How does a small protein grip a mostly greasy, helical surface that has polar and charged groups scattered around it? Nonpolar side chains must fit against the leucines, isoleucines and methionines, while the neighbouring groups need either a partner or access to water. The target here is a response regulator receiver modulated metal dependent phosphohydrolase from Campylobacterota, and the binder is a helical minibinder of 80 residues. All structures and binding changes described here are computer predictions, with nothing measured at the bench.

Target sequence: MNNSKYKVLIVDDVDENLKLVATILEKVGFETKTARDGLTALRLVKESKYDLILLDIMMPIMDGIQTCRYLKVEPTTESIPVIFLTASSDRETLTKAYSVGGVDYIKKPFFKEELLARVNLHLELKDYEKNLEKKVNDKTKEIADTQVKLMYTLGSIAEGHSKETELHVQRVAEFTHTLALLYGMDSKEAETLKNASSLHDIGKIGVTDNILHKPSSLSNEEFKVMMHHTTLGSDMLSKSELPLFKAAAIVCIQHHEKYDGSGYPKGLKGEEIHIYGRIVAIADVFDALSFKRAYKDGWTQDKVMSYIREMSGKQFDPKLIDIFFDNIDEFSKIYNLESVKTTKEVIPKRSMNKIVDWLLNNR

Starting binder: MDILDEFRALLPILRDFFDDDDDDDDDDDDDDDDDERRFRAFRIIVDIFMAILEFLYNDDNDDDTEEKIAKLWKELAEFI

Computed backbone of the complex, before any changes:
Amino acid sequence: MNNSKYKVLIVDDVDENLKLVATILEKVGFETKTARDGLTALRLVKESKYDLILLDIMMPIMDGIQTCRYLKVEPTTESIPVIFLTASSDRETLTKAYSVGGVDYIKKPFFKEELLARVNLHLELKDYEKNLEKKVNDKTKEIADTQVKLMYTLGSIAEGHSKETELHVQRVAEFTHTLALLYGMDSKEAETLKNASSLHDIGKIGVTDNILHKPSSLSNEEFKVMMHHTTLGSDMLSKSELPLFKAAAIVCIQHHEKYDGSGYPKGLKGEEIHIYGRIVAIADVFDALSFKRAYKDGWTQDKVMSYIREMSGKQFDPKLIDIFFDNIDEFSKIYNLESVKTTKEVIPKRSMNKIVDWLLNNR
Amino acid sequence: MDILDEFRALLPILRDFFDDDDDDDDDDDDDDDDDERRFRAFRIIVDIFMAILEFLYNDDNDDDTEEKIAKLWKELAEFI
Repeated sequence: MNNSKYKVLIVDDVDENLKLVATILEKVGFETKTARDGLTALRLVKESKYDLILLDIMMPIMDGIQTCRYLKVEPTTESIPVIFLTASSDRETLTKAYSVGGVDYIKKPFFKEELLARVNLHLELKDYEKNLEKKVNDKTKEIADTQVKLMYTLGSIAEGHSKETELHVQRVAEFTHTLALLYGMDSKEAETLKNASSLHDIGKIGVTDNILHKPSSLSNEEFKVMMHHTTLGSDMLSKSELPLFKAAAIVCIQHHEKYDGSGYPKGLKGEEIHIYGRIVAIADVFDALSFKRAYKDGWTQDKVMSYIREMSGKQFDPKLIDIFFDNIDEFSKIYNLESVKTTKEVIPKRSMNKIVDWLLNNR
Repeated sequence: MDILDEFRALLPILRDFFDDDDDDDDDDDDDDDDDERRFRAFRIIVDIFMAILEFLYNDDNDDDTEEKIAKLWKELAEFI
């Protein structure tokens, strides 16, 4: 064990005891600091980090029991193992020492081997607990990262998994996350919705390739078949009670609902559409209009912004549109967006709705 | 984590299955049957993914979830 990485605080009111314990510990490589009373010990732990505290029970001013009590109520010091030094082994004193959070004791007078064995034991336990916590945190992060990548892969497979499709999914997820946070969603729920949005089109796996990949506009009958990706996706995901898949099922079935009630599959209106569906609808359309597809160049930023503003209260929730335009700079890392501009382009409403519907269904 | 890694390792193989290019016989009138098979296989894969995440994040009914996952893997293997 490499002891040079450990710093031990020694607390005893007798200088000879401080010197003895410090000499024993420093001889085997520990860094030590000494304190003559409990108040000095409490000051020192605020100034520096210690890995273990050797704490005499019987001291003037503030005894070891009270000193330990203060150490264990502070979040920054409560994890430091405290080994008591005691001249007494009576049951009442030892019970009190453990009750205030001491992990062990050493009876005075002691052999150096006993001191070292107890110090080493508790340092090893602390290191083991720390390393275990780190491993759990690292594994938890690895699982979460793997889960996100698998969700992107499954969504990509369902849509015919081009590189363009993967980038679309990622940008929609980032847009969704940013808008959810600005709306006031807590960070855990916003992260869930971000990840859920990657599956919004997973139901396209159930749409025949002839319709899914058609390079031209869909007929009314073909469009009706395409609309089923919303219900197929929701049906796939609604079997799970996990918040992620509950959110994803809502997103699947609602991301084509329009705020004015003209959407599909149910024709939900206004706040009948879950906030998840209202957020993803904006993200999906914005990306579809902004970025080059296999068959079309993206719109200019001015044209996209004009459409989004025009469709406030129609296709989109007007509150969410206000939030988007009030916070345009927050979206710049996803899209090279400039400050909000006045609308300069007039786009015929009828023809743009058909184009947008086609782009959303022929990505 | 081991079960999630096993699922991840199979995705390239499954991606190849879904990209199974039958261009040699594009005039086959049975294309609807192929689309239905891909849909069904993909749906089983999603069910496996959801069940795996339920197993990893839910403490309830772990034995039932493991049996569900094993049954779904068997169903997929017979389907492919």

In the starting model, the binder's first helix lies along target residues Ile143, Thr146, Leu150, Thr153 and Ile157. Its second helix brings Phe39, Phe42, Phe49 and Met50 against a nonpolar surface that includes the target's Leu154, Ile205, Met236 and Phe245. Each mutant is built from, and compared with, the parent, meaning the best design so far. Substitutions are always in the binder.

Problem: What does Ile80Met do at the binder's C-terminus?

Solution: The modelled interface improves, and this mutant becomes the parent. Neither isoleucine nor the more flexible methionine keeps a steady contact with the target. Elsewhere, binder Leu14 gains a contact with target Thr153, and binder Met50 loses one with target Ser240. These distant shifts do not clearly explain the gain.

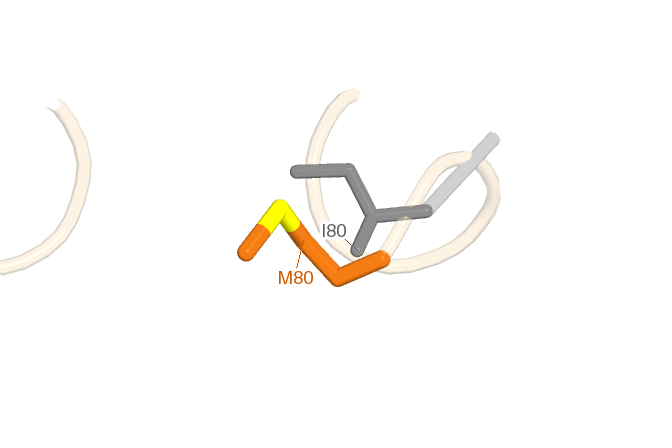
Ile80Met, with the old side chain gray and the new one orange; target residues, blue in the close-ups, are too far away to be drawn here. Dashes in these pictures mark polar contacts in a single prediction; the discussion ignores those that don't recur across predictions.

Problem: How does Asp19Ile/Arg43Met/Leu53Thr fare, with one substitution in the first helix and two in the second?

Solution: This mutant improves the modelled interface, and all three substitutions are carried forward alongside Met80. Asp19 has no steady partner, whereas Ile19 rests against target Ile157 and His161, plausibly extending the nonpolar contact along the first helix.

Arg43 touches target Met236 and forms a salt bridge with target Asp235, but it also puts positive charge near target Lys239. Met43 keeps the Met236 contact while giving up both the salt bridge and the likely repulsion.

Leu53 lies against target Gln147 and Phe245. Thr53 hydrogen-bonds to Gln147 and touches Leu242 as well as Phe245. With both a hydroxyl and a methyl group, threonine seems suited to this boundary between polar and nonpolar surface.

Among other shifts, binder Phe7 and Leu56 gain contact with target Ile143, and binder Met50 regains target Ser240. Binder Arg38 loses its salt bridge to target Asp209, and Leu14 loses target Thr153. Because the substitutions arrive together, none can be credited individually.

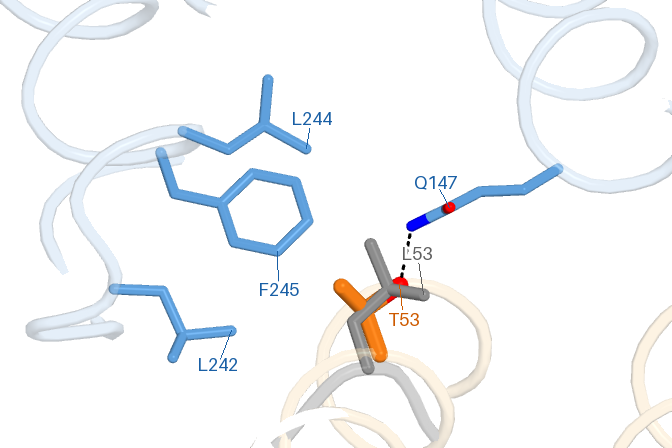
Leu53Thr, shown with target Gln147, Leu242, Leu244 and Phe245.

Problem: What follows from Asp20Asn, in the loop after the first helix?

Solution: The modelled interface is essentially unchanged, so the parent stays. The amide removes a negative charge, but neither side chain engages the target. The contact between binder Leu14 and target Thr153 returns without any evident benefit.

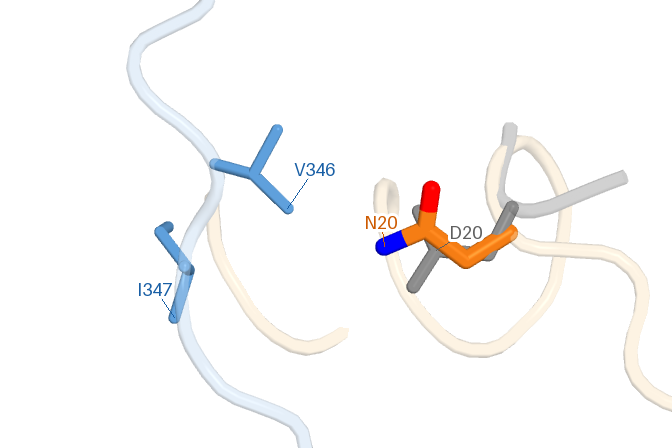
Asp20Asn, with the old binder overlaid on the new pose and target Val346 and Ile347 drawn.

Problem: Asp5Gln/Pro12Gln/Asp16Tyr alters three positions along the first helix. What is the effect?

Solution: There is no appreciable change in the modelled interface, and the mutant is set aside. None of the original residues has a steady partner. Their replacements all reach the target's C-terminal stretch: Gln5 meets Trp358, Gln12 meets Ile347 and Met352, and Tyr16 meets Lys349 and Met352. Binder Tyr57 also gains a hydrogen bond to target Gln147. The C-terminal stretch lies outside the main site and may be loosely positioned, which could explain why touching it adds so little.

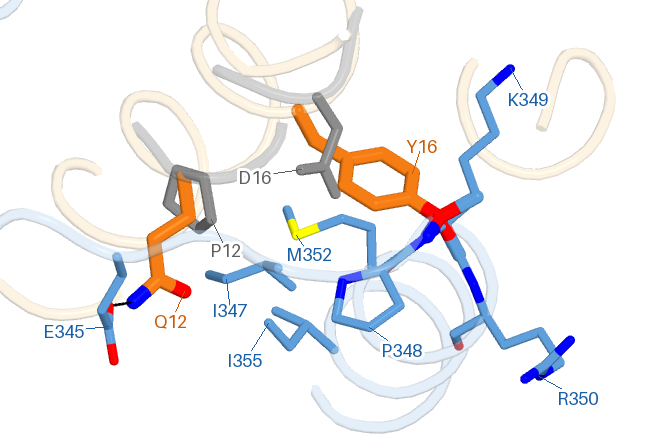
Asp16Tyr and Pro12Gln, with the old binder overlaid on the new pose, beside target residues including Ile347, Lys349 and Met352.

Problem: What happens with Asp5Gln/Asp16Tyr/Glu67Asp, which pairs two first-helix substitutions with one in the third helix?

Solution: The modelled interface holds level, and the parent is kept. This time Gln5 finds no steady partner, and Tyr16 only grazes target Met352. Position 67 stays clear of the target with either acid. The contacts with the target's C-terminal stretch thus look unreliable.

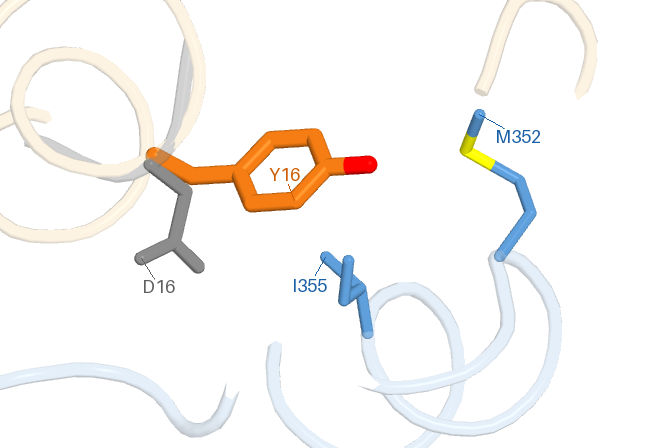
Asp16Tyr near target Met352 and Ile355, with the old binder overlaid on the new pose.

Problem: How does the design respond to Asp35His, near the start of the second helix?

Solution: The modelled interface neither improves nor deteriorates, so histidine is not adopted. Binder Asp35 sits near target Asp209, a pairing of like charges. His35 removes that pairing and makes only a glancing contact with Asp209. Any repulsion here may be mild, perhaps because water screens it.

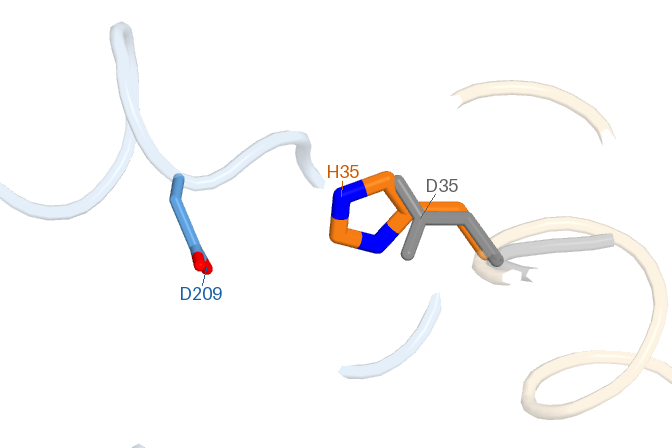
Asp35His beside target Asp209.

Problem: What comes of Pro12Gln in the first helix, combined with the third helix's Glu67Asp/Lys74Arg?

Solution: The modelled interface stays much as it is, and so does the parent. None of these positions holds a steady target contact before or after. Replacing proline can favor a regular helix, and the other two swaps preserve charge. Binder Phe7, Leu14 and Tyr57 gain contacts with target Thr146, Thr153 and Gln147 respectively, to no net effect.

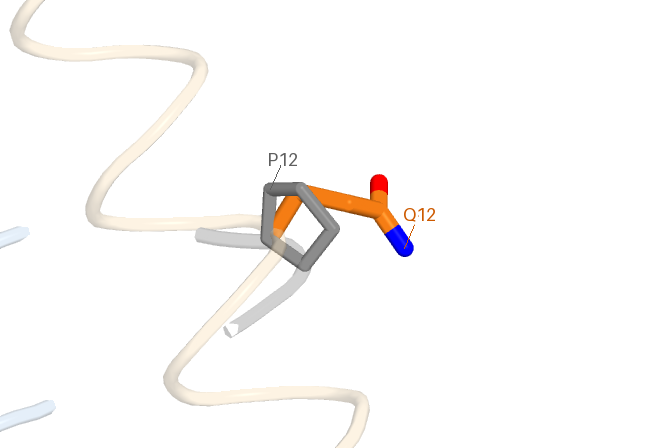
Pro12Gln, with no target residue near enough to draw.

Problem: What does Glu67Asp do by itself?

Solution: It leaves the modelled interface about the same and is not kept. Shortening this third-helix acid by one methylene preserves its charge, and neither version reaches the target.

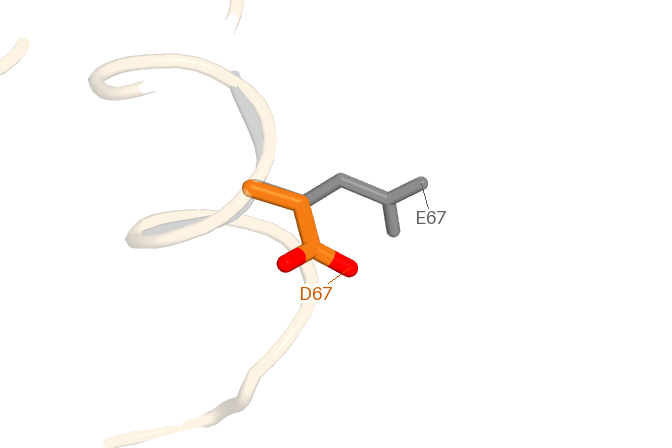
Glu67Asp, with the old binder overlaid on the new pose and no target residue within drawing range.

Problem: And Asp16Tyr by itself?

Solution: Again the modelled interface shows no real change, and the parent stands. Where aspartate has no partner, the tyrosine leans on target Met352, and binder Leu11 picks up target Ile347. Aromatic rings often pair well with methionine, yet none of the mutants carrying Tyr16 gains from the encounter.

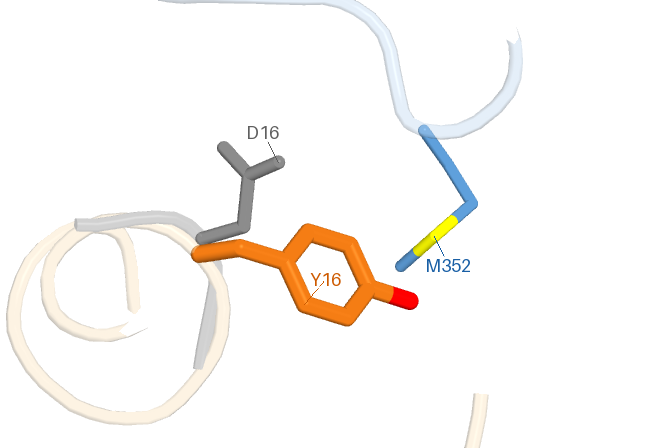
Asp16Tyr and target Met352, with the old binder overlaid on the new pose.

Problem: What is the result of Ala9Asn, in the middle of the first helix?

Solution: The modelled interface is comparable to that of the parent, which is retained. Asparagine is more polar than alanine and generally less favorable in a helix, but neither residue makes steady contact with the target here.

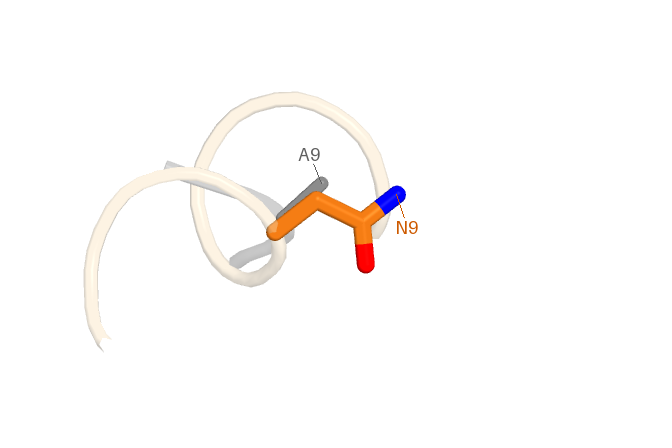
Ala9Asn, with no target residue close enough to show.

Problem: Ala9Asn/Asp35His/Glu67Asp places one substitution in each helix. How does it compare?

Solution: Together they leave the modelled interface level, as each does alone, and none is carried forward. Positions 9 and 67 remain out of contact. His35 now rests against target Thr208, in place of the acid that sits near target Asp209, and binder Leu14 again reaches target Thr153. Neither contact brings a detectable advantage.

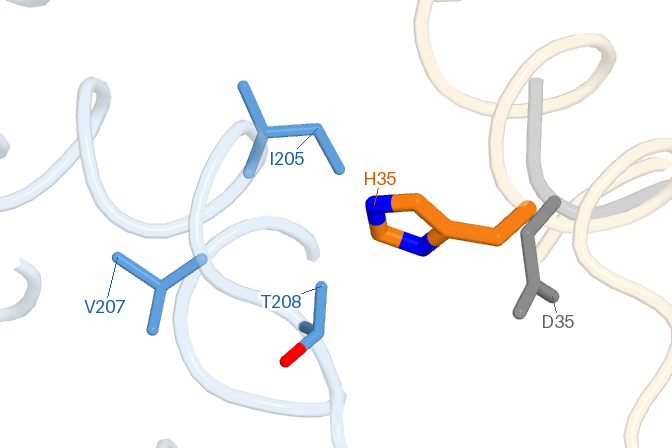
Asp35His with target Ile205, Val207 and Thr208.

Problem: What does Phe17Tyr do, late in the first helix?

Solution: The modelled interface is effectively unaltered, so phenylalanine stays. Neither ring contacts the target steadily, and the added hydroxyl finds no partner there. Contact between binder Leu14 and target Thr153 reappears, but it comes and goes too freely to be a useful guide.

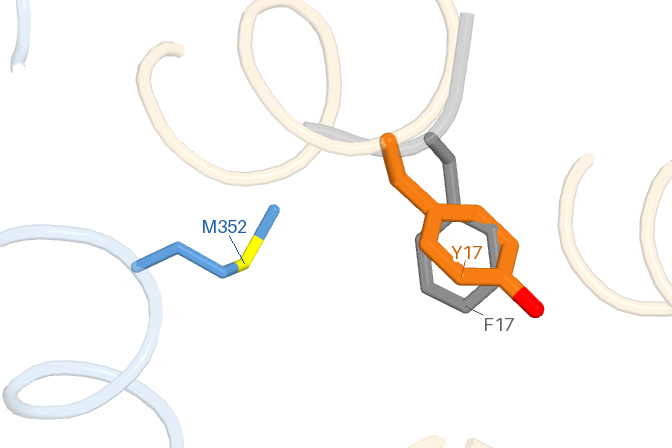
Phe17Tyr and target Met352, with the old binder overlaid on the new pose.

Problem: How does Asp5Gln fare alone?

Solution: No meaningful difference appears in the modelled interface, and the substitution is dropped. It removes a negative charge early in the first helix, but neither residue has a steady target partner. The contact with target Trp358 seen in an earlier triple mutant does not recur.

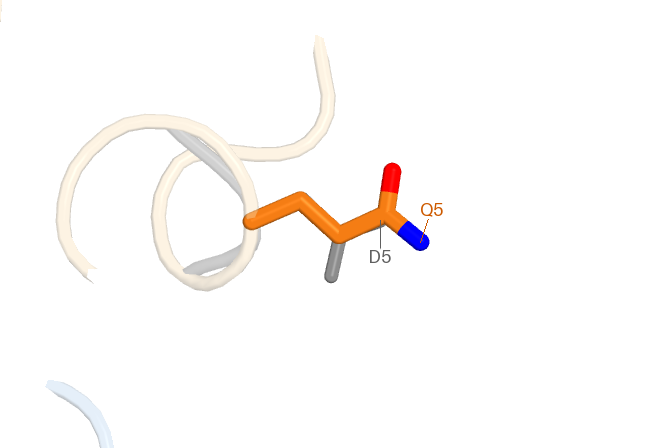
Asp5Gln, with no target residue near enough to appear.

Problem: What is the effect of Arg8Asn/Met43Gln/Tyr57Leu, spread over the first and second helices?

Solution: The modelled interface comes out about even, leaving the parent in place. Arg8 forms a salt bridge with target Glu142, whereas the shorter, neutral Asn8 merely brushes target Thr146. The polar Gln43 retains only a trace of methionine's contact with target Met236. Leu57 touches target Leu242, as tyrosine does.

Binder Phe39 gains target Met236 while binder Val46 loses it, and target Ser240 loses both its contact with binder Met50 and its hydrogen bond with binder Glu54. The contacts do not explain why these losses cost so little, although the main nonpolar surface may be enough to sustain the interface.

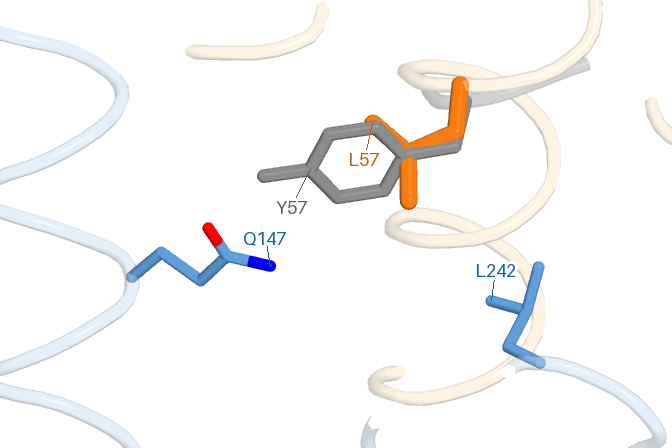
Tyr57Leu with target Gln147 and Leu242.

The best design overall is Asp19Ile/Arg43Met/Leu53Thr/Ile80Met. Its modelled interface improves on that of the starting binder and is predicted with confidence.

Final binder: MDILDEFRALLPILRDFFIDDDDDDDDDDDDDDDDERRFRAFMIIVDIFMAITEFLYNDDNDDDTEEKIAKLWKELAEFM

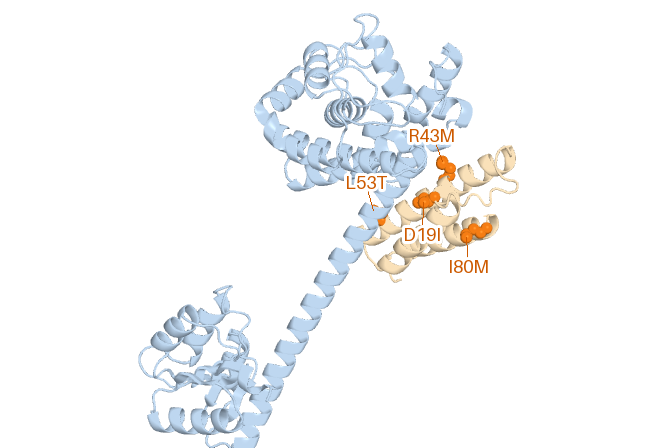
The final complex, with the target pale blue, the binder pale orange and the side chains that differ from the start as orange spheres.

What does this target want from a binder? The predictions favor two helices presenting a continuous nonpolar face. On the first, binder Leu4, Phe7, Leu10, Leu11, Leu14, Phe18 and Ile19 follow the target from Ile143 through Leu150 and Ile157 to His161. On the second, binder Phe39 and Phe42 cover the area around target Ile205, Met43 and Val46 meet Met236, and Phe49 and Met50 meet Phe245. The phenylalanines and leucines among these are never replaced, so their importance is inferred from their contacts.

At the margins, the favored design has a nonpolar residue at 19, an uncharged one at 43, and a small hydroxyl-bearing one at 53 facing target Gln147, though these are supported only as a set. It also keeps Met80, whose benefit is unexplained. Binder Asp47 pairs with target Lys239. The links from binder Arg8 to target Glu142 and from Glu54 to target Ser240 appear dispensable in at least one combination, where leucine also serves at 57.

No mutant makes the modelled interface deteriorate, so what to avoid is less certain. Positive charge near target Lys239 is a plausible liability. The predictions give no reward for reaching toward the target's C-terminal stretch, swapping Asp35 for histidine, or making conservative changes on the third helix.